# Fitting an antibody to the helices of ribosomal protein L29

A helical surface that mixes lysine, arginine and glutamate with exposed leucine and methionine poses an awkward chemical problem. A binder has to cover the nonpolar groups while compensating any nearby charges that it shields from water. Here that surface belonged to 50S ribosomal protein L29, and the binder was an antibody Fv.

Target sequence: MSTIEKALEFEKTKFKSLSTSERVEISRKAKSLILELNEIYKVKKDDKIMDIMKRLTAIKRKVEKRLLGKHLLNNI

Starting Fv: VH: QVQLVQSGAEVKKPGASVKVSCKAFGYTFTDYYMHWVRQAPGQGLEWVGWINPDDGVANYAQKFQGRVTMTRDTSISTAYMELSRLRSDDTAVYYCARELPFFYALDIWGQGTMVTVSS VL: DIQMTQSPSSVSASVGDRVTIACRASESIDLALNWYQQRPGKAPQLLIYAANNLQSGVPSRFSGSGSGTDFTLTINSLQPEDFATYYCQQDLSSPLTFGGGTKLEIK

Here is the predicted structure of the unmutated complex.
């Protein structure tokens, strides 16, 4: 299975009710795929590869998310 | 020109809080994550956390969880890091640094803000 | 947490020399390894990202190699301005972690 096919299959996975260890594994897999895609992107410069990398980055950030504070702005 | 400009040096007593600012120039502030990294005198680099300036979501190293708050004001392209309940081993230079897209590599750094905690 | 170990802690070399600095991760990090240069009194600067990608504006005498757990920064034809401390950093997973640094002293 090509790197692009692996990445597209990874994106189709539904991420629900994740444990802490599952979140770590998903985050690491997303990063590994981004790194592999970058090796291809360096050669091809294909914007579709870049778009996949953007989507994988969003998935990685989502599984790494933590509880937000309510203080979004402070007077300076 | 792309740059990050930080607030000036701070001297604090144990138990106090400090808030460091980092103003972004020359790029779209909300397109790039902002990281904070500190360096104690004569020591290496230590990651504190990141904030997404677009939605304000932050992620902190476990060591700082409960003592650090990262915020931003998008109207002035400025990120903030507040560290509370300061102790002497928080004495360090605090850097803000911009994330290179797709990588957590830090391509643009502020000049650093020295925070000294002494009794 | 993924621990990063740099060696040597310091090295002395002459202008024109080739210098290598090693970085080892406590577990495989694939290509998720970055290198920074910090000159005395200055903020760090990114040299290499994703193990072997030269950052824009960085001289071609710098190069990175390795994957998995073992990584190398190489400086060919050392210049006086290369006197600095060099840090590796993994970005595979949070928390991001740095090596302890390698101080390069020019004879």
């Amino acid at each position: 299975m090509s790197t692009i096919e692996k990445a597209l299959e990874f994106e189709k996975t539904k991420f629900k009710s994740l444990s802490t260890s599952e979140r770590v594994e998903i985050s690491r897999k997303a990063k590994s795929l981004i790194l592999e895609l970058n090796e291809i992107y360096k050669v091809k410069k294909d914007d579709k590869i870049m778009d996949i990398m953007k989507r994988l980055t969003a998935i990685k950030r989502k599984v790494e998310k933590r509880l937000l504070g309510k203080h979004l702005l402070n007077n300076i | 020109q792309v740059q990050l400009v930080q607030s000036g040096a701070e001297v604090k007593k144990p138990g106090a809080s400090v808030k460091v600012s980092c103003k972004a120039f020359g790029y779209t502030f909300t397109d790039y994550y902002m990281h904070w990294v500190r360096q104690a005198p004569g020591q290496g680099l230590e990651w504190v956390g990141w904030i997404n300036p677009d939605d304000g979501v932050a992620n902190y190293a476990q060591k700082f969880q409960g003592r650090v708050t990262m915020t931003r004001d998008t109207s002035i392209s400025t990120a903030y890091m507040e560290l509370s309940r300061l102790r002497s081993d928080d004495t360090a230079v605090y850097y803000c640094a911009r994330e290179l897209p797709f990588f957590y590599a830090l391509d643009i750094w502020g000049q650093g803000t020295m925070v000294t905690v002494s009794s | 947490d993924i621990q990063m170990t740099q060696s040597p802690s310091s090295v002395s070399a002459s202008v024109g020399d080739r210098v290598t600095i090693a970085c080892r991760a406590s577990e495989s990090i694939d290509l998720a390894l970055n290198w920074y240069q910090q000159r005395p009194g200055k903020a760090p600067q990114l040299l290499i990202y994703a193990a072997n990608n030269l950052q824009s504006g960085v001289p071609s005498r710098f190069s990175g190699s390795g994957s998995g757990t073992d990584f190398t920064l190489t400086i060919n034809s050392l210049q006086p301005e290369d006197f600095a401390t060099y840090y590796c950093q993994q970005d595979l997973s949070s928390p991001l972690t740095f090596g302890g640094g390698t101080k390069l002293e020019i004879k």

All structures and outcomes below came from computation, and none was measured. The prefixes H: and L: mark the antibody's heavy and light chains, and unprefixed residues belong to the target. Numbering is sequential along each chain and follows no antibody scheme. Each variant was compared with its parent, the best design up to that round.

## Round 1: H:W50Q/L:S93Q

Glutamine replaced both H:Trp50 in CDR-H2, which grazed Glu64, and L:Ser93 in CDR-L3, which lay against Arg28 and hydrogen-bonded to it. The variant was level with the parent in silico and was set aside. H:Gln50 found no lasting partner, while L:Gln93 kept the hydrogen bond, suggesting that little of importance had changed.

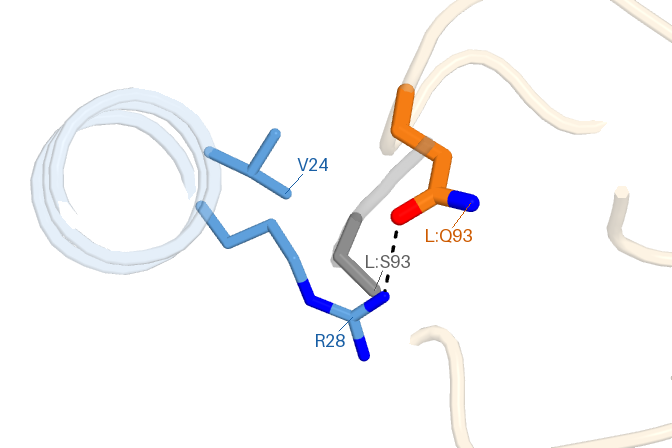
L:S93Q is shown near Val24 and Arg28, with the old side chain gray, the new one orange and target residues blue. In every panel, a dashed line is a polar contact in that particular model; the text counts only contacts that most of the models share.

## Round 2: L:L92F

L:Leu92 in CDR-L3, which rested against Arg28 and Lys31, became phenylalanine. The result was a better predicted binder and became the parent. L:Phe92 touched the same two residues. Arginine and lysine have long hydrocarbon stems beneath their charged tips, and the ring may have covered these more fully in this design.

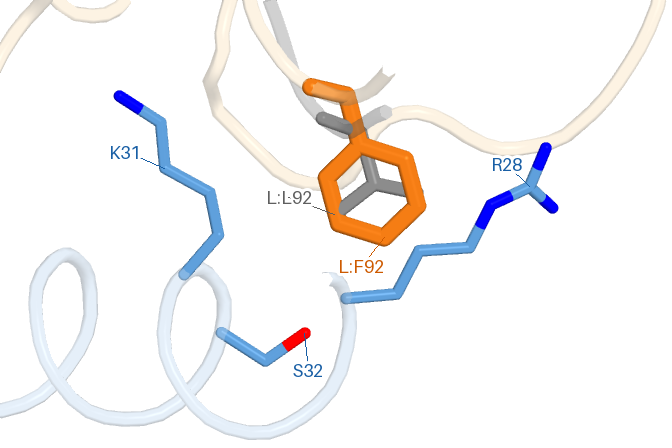
L:L92F is shown beside Arg28, Lys31 and Ser32.

## Round 3: H:F102Y/H:Y104L

Two CDR-H3 residues changed together. H:Phe102, which contacted Met50, Met53 and Lys54 and made a backbone hydrogen bond to Lys31, became tyrosine. H:Tyr104, which lay against Lys60 and hydrogen-bonded to Glu64, became leucine.

The pair underperformed in silico and was dropped. The binder shifted, with H:Tyr102 against Met50, Lys54 and Thr57 and H:Leu104 only skimming Lys31, Lys60 and Arg61. Leucine probably offered these charged neighbours little, although this round could not separate the two substitutions.

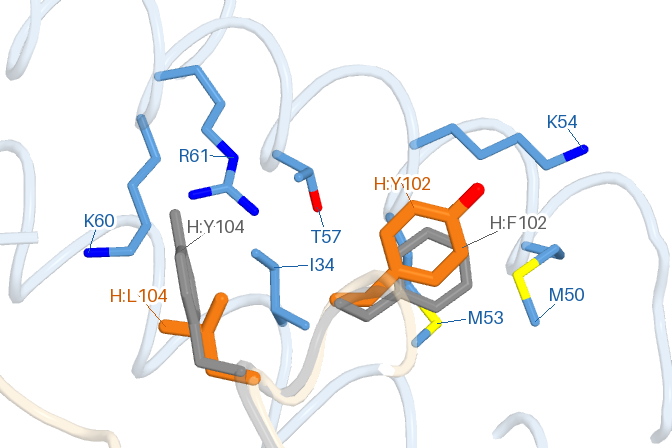
H:F102Y/H:Y104L is shown among Ile34, Met50, Met53, Lys54, Thr57, Lys60 and Arg61.

## Round 4: L:L31D

Aspartate replaced L:Leu31 in CDR-L1, which was in contact with Leu35 and Glu39. This was a far poorer predicted binder, and the parent stood. The variant could not be placed reliably on the target, so its contacts were unknown. A likely explanation is that aspartate removed nonpolar cover from Leu35 while bringing a negative charge toward Glu39.

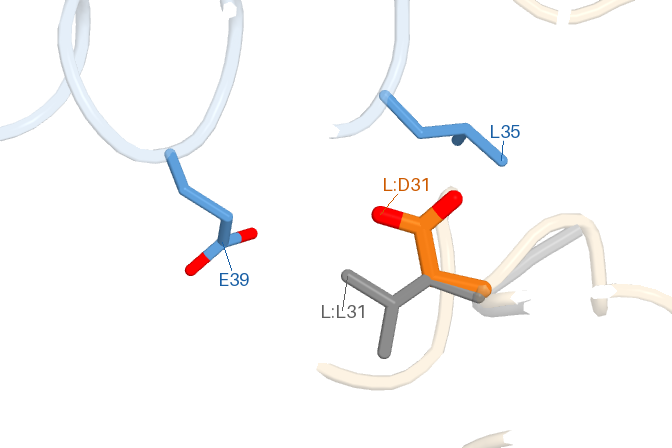
L:L31D is shown near Leu35 and Glu39, with the variant overlaid on the parent's pose.

## Round 5: H:F102Y/H:Y104D

H:Phe102, beside Met50, Met53 and Lys54, again became tyrosine, while H:Tyr104, the partner of Lys60 and Glu64, became aspartate. The variant outperformed the parent by a wide margin in silico, and both substitutions were carried forward.

H:Asp104 formed salt bridges with Lys31 and Lys60, H:Tyr102 lay against Lys54 and Thr57, and neighbouring H:Phe103 gained contact with Met53. Only position H:104 distinguished this variant from that of round 3, so aspartate in place of leucine accounted for the gap between them. Its carboxylate probably suited a spot flanked by two positive charges.

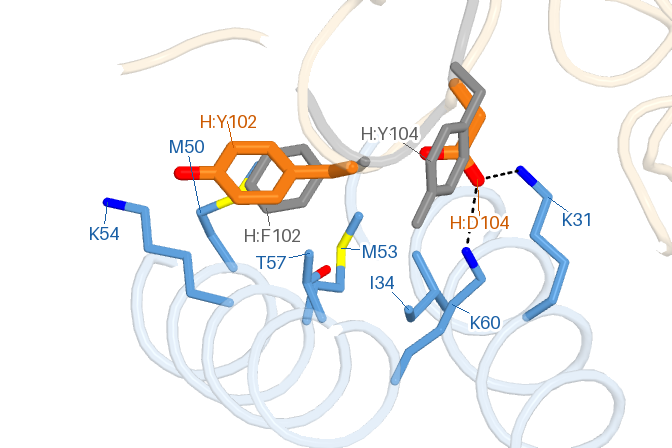
H:F102Y/H:Y104D is shown among Lys31, Ile34, Met50, Met53, Lys54, Thr57 and Lys60.

## Round 6: H:F103H

Histidine replaced H:Phe103 in CDR-H3, which touched Leu35, Asn38 and Met53 and hydrogen-bonded through its backbone to Lys31. A poorer predicted binder resulted, and it was not kept. H:His103 retained only Asn38, and L:Ala32 lost contact with Lys31. The smaller, more polar ring was presumably a weaker match for leucine and methionine.

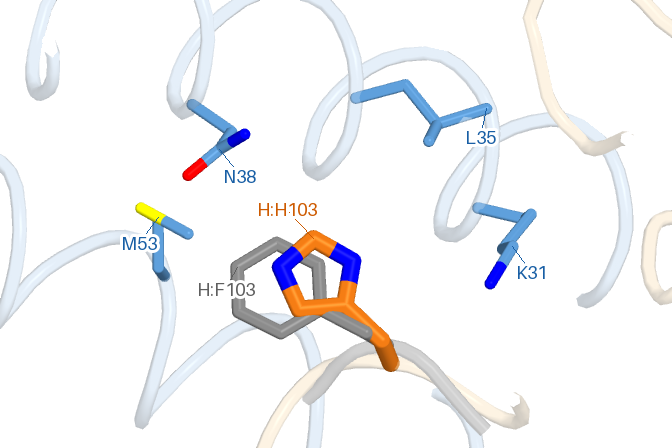
H:F103H is shown with Lys31, Leu35, Asn38 and Met53.

## Round 7: H:F103H/L:F92D

Histidine again replaced H:Phe103 beside Leu35, Asn38 and Met53, and aspartate replaced L:Phe92 on Arg28 and Lys31. The combination underperformed severely in silico and was discarded. No dependable bound structure emerged. The loss exceeded that from H:F103H alone, suggesting that position L:92 needed nonpolar bulk despite its positive neighbours, though L:F92D was never tested by itself.

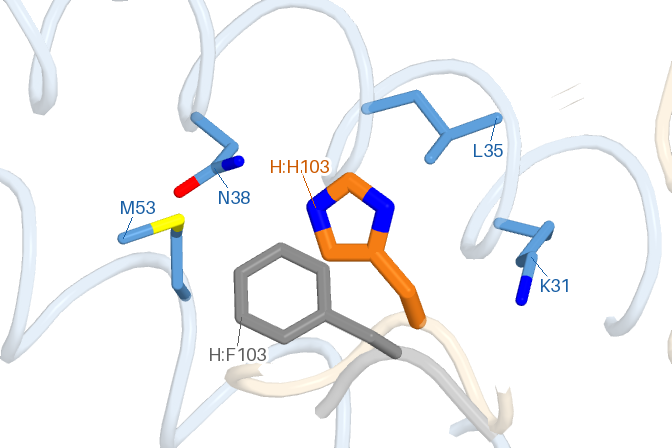
The H:F103H substitution of this pair is shown with Lys31, Leu35, Asn38 and Met53.

## Round 8: L:N53R

L:Asn53 in CDR-L2, which hydrogen-bonded to Asn38 and Lys42 and leaned on the latter, became arginine. The variant was a much poorer predicted binder and was dropped.

L:Arg53 kept the bond to Asn38 and still touched Lys42, but a like charge now stood in place of that hydrogen bond. Repulsion was the likely cause of the decline. Elsewhere, H:Phe103 left Met53 and L:Ala32 left Lys31, while H:Asp104 gained a salt bridge with Arg61.

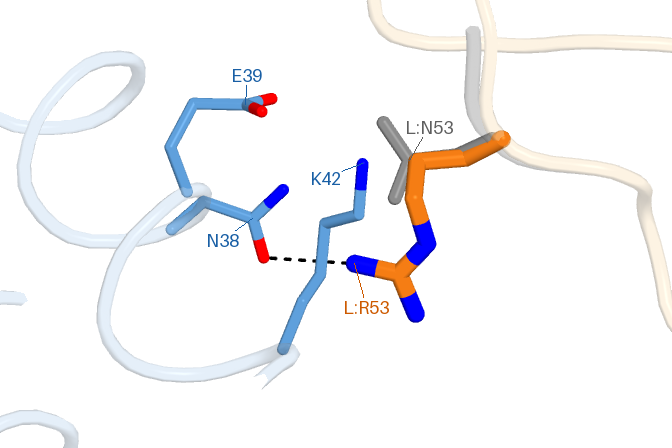
L:N53R is shown beside Asn38, Glu39 and Lys42.

## Round 9: L:N52Q

The adjacent L:Asn52, also hydrogen-bonded to Lys42, was lengthened to glutamine. This underperformed in silico, leaving the parent in place. L:Gln52 bonded to Glu39 instead, the binder moved, and H:Phe103 and L:Ala32 again lost Met53 and Lys31, respectively. The amide group was unchanged, so its reach probably mattered.

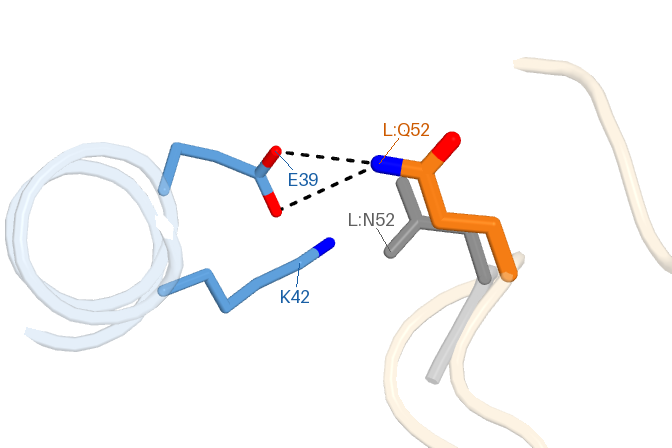
L:N52Q is shown with Glu39 and Lys42.

## Round 10: H:N52D

Aspartate replaced H:Asn52 in CDR-H2, which had no consistent contact with the target. The variant outperformed the parent in silico and succeeded it. H:Asp52 settled against Lys65 and formed a salt bridge with it. Because the two side chains are almost the same size, the added charge was the likely source of the gain.

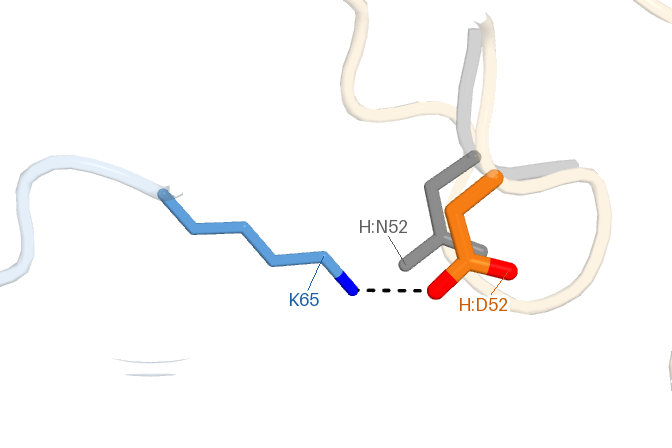
H:N52D is shown next to Lys65.

## Round 11: H:Y102S/L:N53L

H:Tyr102, then against Met50, Lys54 and Thr57, became serine, and L:Asn53, bonded to Asn38 and Lys42, became leucine. Together they gave a poorer predicted binder, and neither was kept. H:Ser102 merely brushed Ile34, Lys54 and Thr57, while L:Leu53 touched Lys42 without either hydrogen bond. Lost packing, lost polar bonds or both could have been responsible.

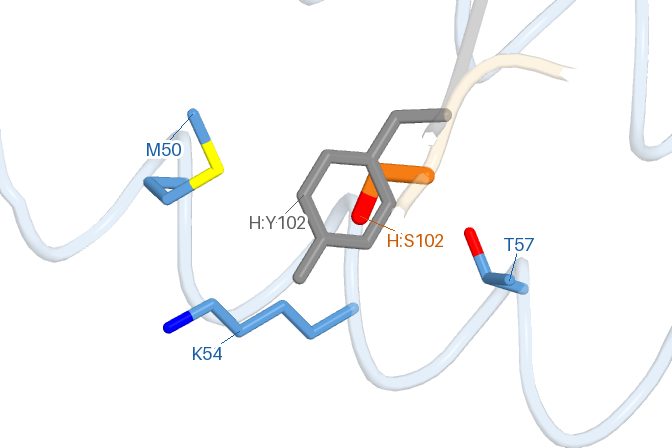
H:Y102S is shown with Met50, Lys54 and Thr57.

## Round 12: L:F92L

L:Phe92, still on Arg28 and Lys31, was returned to leucine. The variant was a comparable predicted binder, so the parent kept phenylalanine. Leucine contacted the same pair. The ring's advantage in round 2 may have faded once the heavy chain had added salt bridges, but the local contacts did not explain the difference.

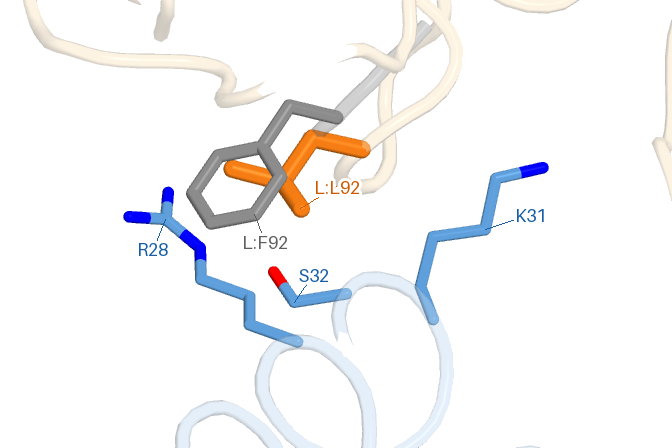
L:F92L is shown beside Arg28, Lys31 and Ser32.

## Round 13: H:V57Q/H:E99W

Glutamine replaced H:Val57 in CDR-H2, which touched Lys65, and tryptophan replaced H:Glu99 in CDR-H3, which formed a salt bridge with Arg61. The variant underperformed heavily in silico and was discarded.

H:Gln57 still touched Lys65, but H:Trp99 had no stable partner. The binder shifted, H:Tyr102 lost Met50, and H:Phe103 lost both Met53 and its backbone bond to Lys31. Tryptophan's bulk may have displaced the loop, although neither substitution was tested alone.

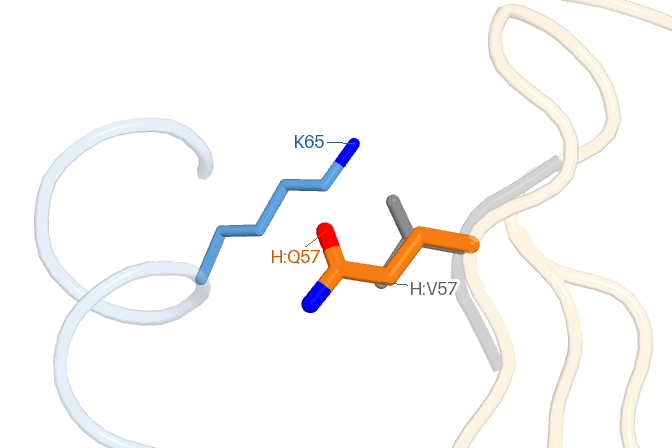
H:V57Q is shown near Lys65, with the parent overlaid on the variant's pose.

## Round 14: H:E99Q

H:Glu99, the salt-bridge partner of Arg61, became its neutral counterpart glutamine. Predicted binding was essentially unchanged, and the parent stayed. H:Gln99 only grazed Arg61, and H:Phe103 lost Met53 and its bond to Lys31. These interactions therefore seemed dispensable, and their loss alone was unlikely to explain round 13.

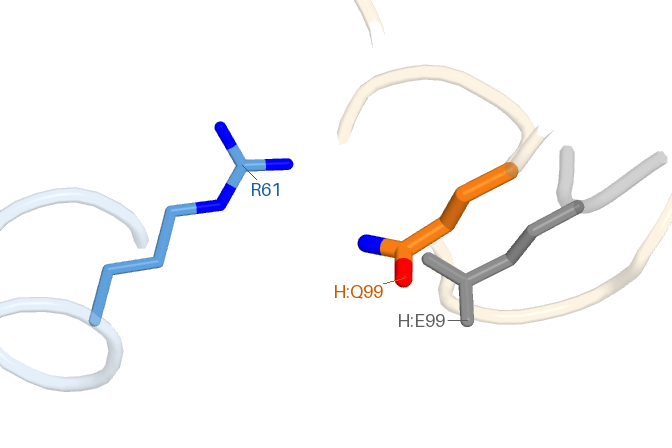
H:E99Q is shown next to Arg61.

## Round 15: H:D104L

Leucine replaced H:Asp104, which bridged Lys31 and Lys60. The variant was a poorer predicted binder and was not retained. H:Leu104 made only glancing contact with the lysines. Farther away, L:Asn53 lost its bond to Lys42, and L:Asp30 no longer sat close to the like charge of Glu36. In agreement with rounds 3 and 5, the lysine pair appeared to prefer a carboxylate to a hydrocarbon.

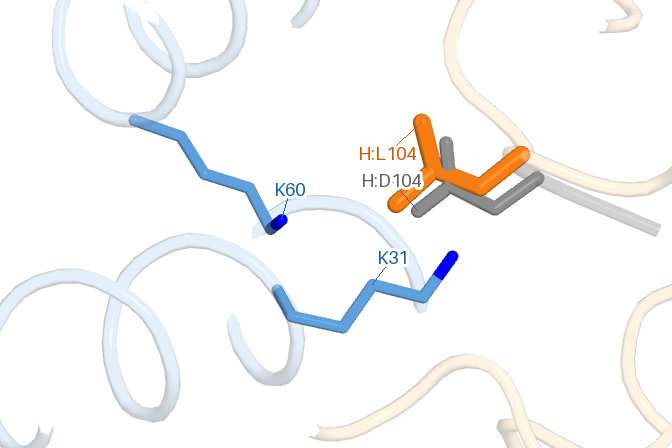
H:D104L is shown with Lys31 and Lys60.

## Round 16: H:Y33D/H:Y102F

H:Tyr33 in CDR-H1, which lay against Arg61, became aspartate, and H:Tyr102, on Met50, Lys54 and Thr57, reverted to phenylalanine. This pair underperformed in silico and was dropped.

H:Phe102 kept the same partners. H:Asp33 and H:Asp52 both formed salt bridges with Arg61, while H:Glu99 lost its own; H:Phe103 also lost Met53, and L:Asn53 its bond to Asn38. Crowding acids around one arginine may have repaid less than the ring of H:Tyr33 had provided, but the effects were not separated.

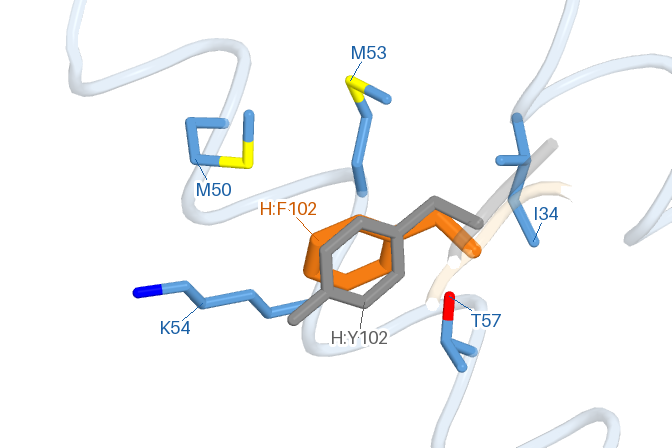
H:Y102F is shown among Ile34, Met50, Met53, Lys54 and Thr57.

## Round 17: H:Y102Q

Glutamine replaced H:Tyr102 on the patch formed by Met50, Lys54 and Thr57. The variant roughly matched the parent in silico and did not replace it. H:Gln102 rested on Met53 and Lys54, and L:Asn53 lost its bond to Lys42. A ring was apparently unnecessary here if the side chain was long enough to lie along the helix.

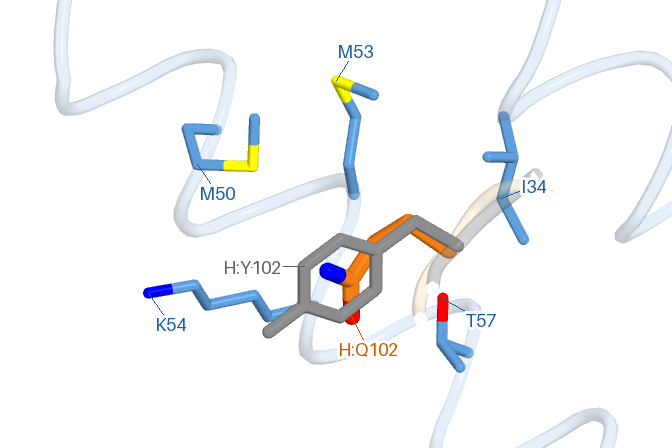
H:Y102Q is shown among Ile34, Met50, Met53, Lys54 and Thr57.

## Round 18: L:A32W

L:Ala32 in CDR-L1, which sat against Lys31, became tryptophan. This produced a far poorer predicted binder, and the parent stood.

L:Trp32 reached both Lys31 and Leu35, but the binder was displaced. H:Tyr102 traded Thr57 for Met53, Lys31 exchanged a backbone hydrogen bond with H:Phe103 for one with L:Asp91, and L:Glu27 lost its salt bridge with Arg28. The large indole probably acted as a wedge in a space suited to a methyl group.

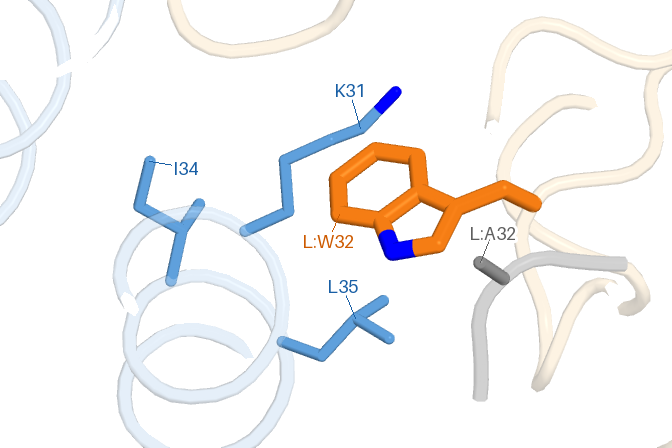
L:A32W is shown with Lys31, Ile34 and Leu35.

## The resulting design: H:N52D/H:F102Y/H:Y104D/L:L92F

The variant from round 10 was the best of the series. It was a far better predicted binder than the start, and its interface was modelled with confidence.

Final Fv: VH: QVQLVQSGAEVKKPGASVKVSCKAFGYTFTDYYMHWVRQAPGQGLEWVGWIDPDDGVANYAQKFQGRVTMTRDTSISTAYMELSRLRSDDTAVYYCARELPYFDALDIWGQGTMVTVSS VL: DIQMTQSPSSVSASVGDRVTIACRASESIDLALNWYQQRPGKAPQLLIYAANNLQSGVPSRFSGSGSGTDFTLTINSLQPEDFATYYCQQDFSSPLTFGGGTKLEIK

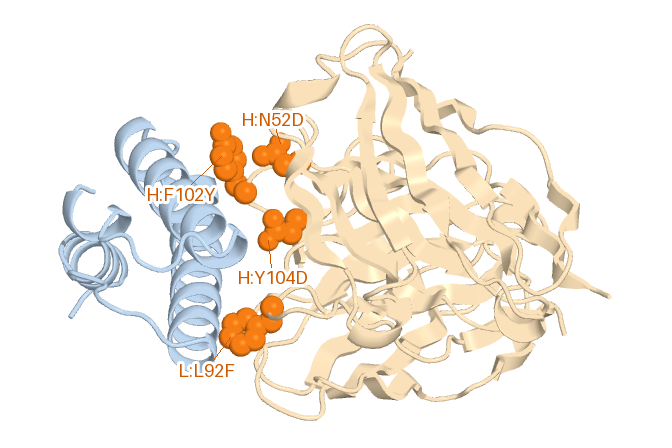
The whole complex is shown with the target pale blue, the binder pale orange and the side chains of H:N52D/H:F102Y/H:Y104D/L:L92F as orange spheres.

## What this target wants from a binder

The predictions favored well-placed acids facing the target's lysines: aspartate at H:104 for Lys31 and Lys60, and at H:52 for Lys65. H:Asp55, L:Glu27 and L:Asp91 also formed modelled salt bridges, with Lys65, Arg28 and Lys31 respectively, but were never varied. Not every charge pair mattered, since H:99 accepted glutamine.

Around Leu35, the preference was for nonpolar side chains, phenylalanine at H:103 and leucine at L:31, with a small residue at L:32. Near Asn38 and Lys42, it was for the short, neutral amides of L:Asn52 and L:Asn53. There was more freedom at L:92, where phenylalanine and leucine both served in the final design, and at H:102, where glutamine could stand in for tyrosine.

The predictions disfavored an acid beside Glu39, a positive charge beside Lys42, leucine between Lys31 and Lys60, and bulk at L:32 or possibly H:99. Paired substitutions also suggested caution in trading the rings at H:33 and L:92 for aspartate, since a basic target residue may need cover along its stem as well as a countercharge at its tip.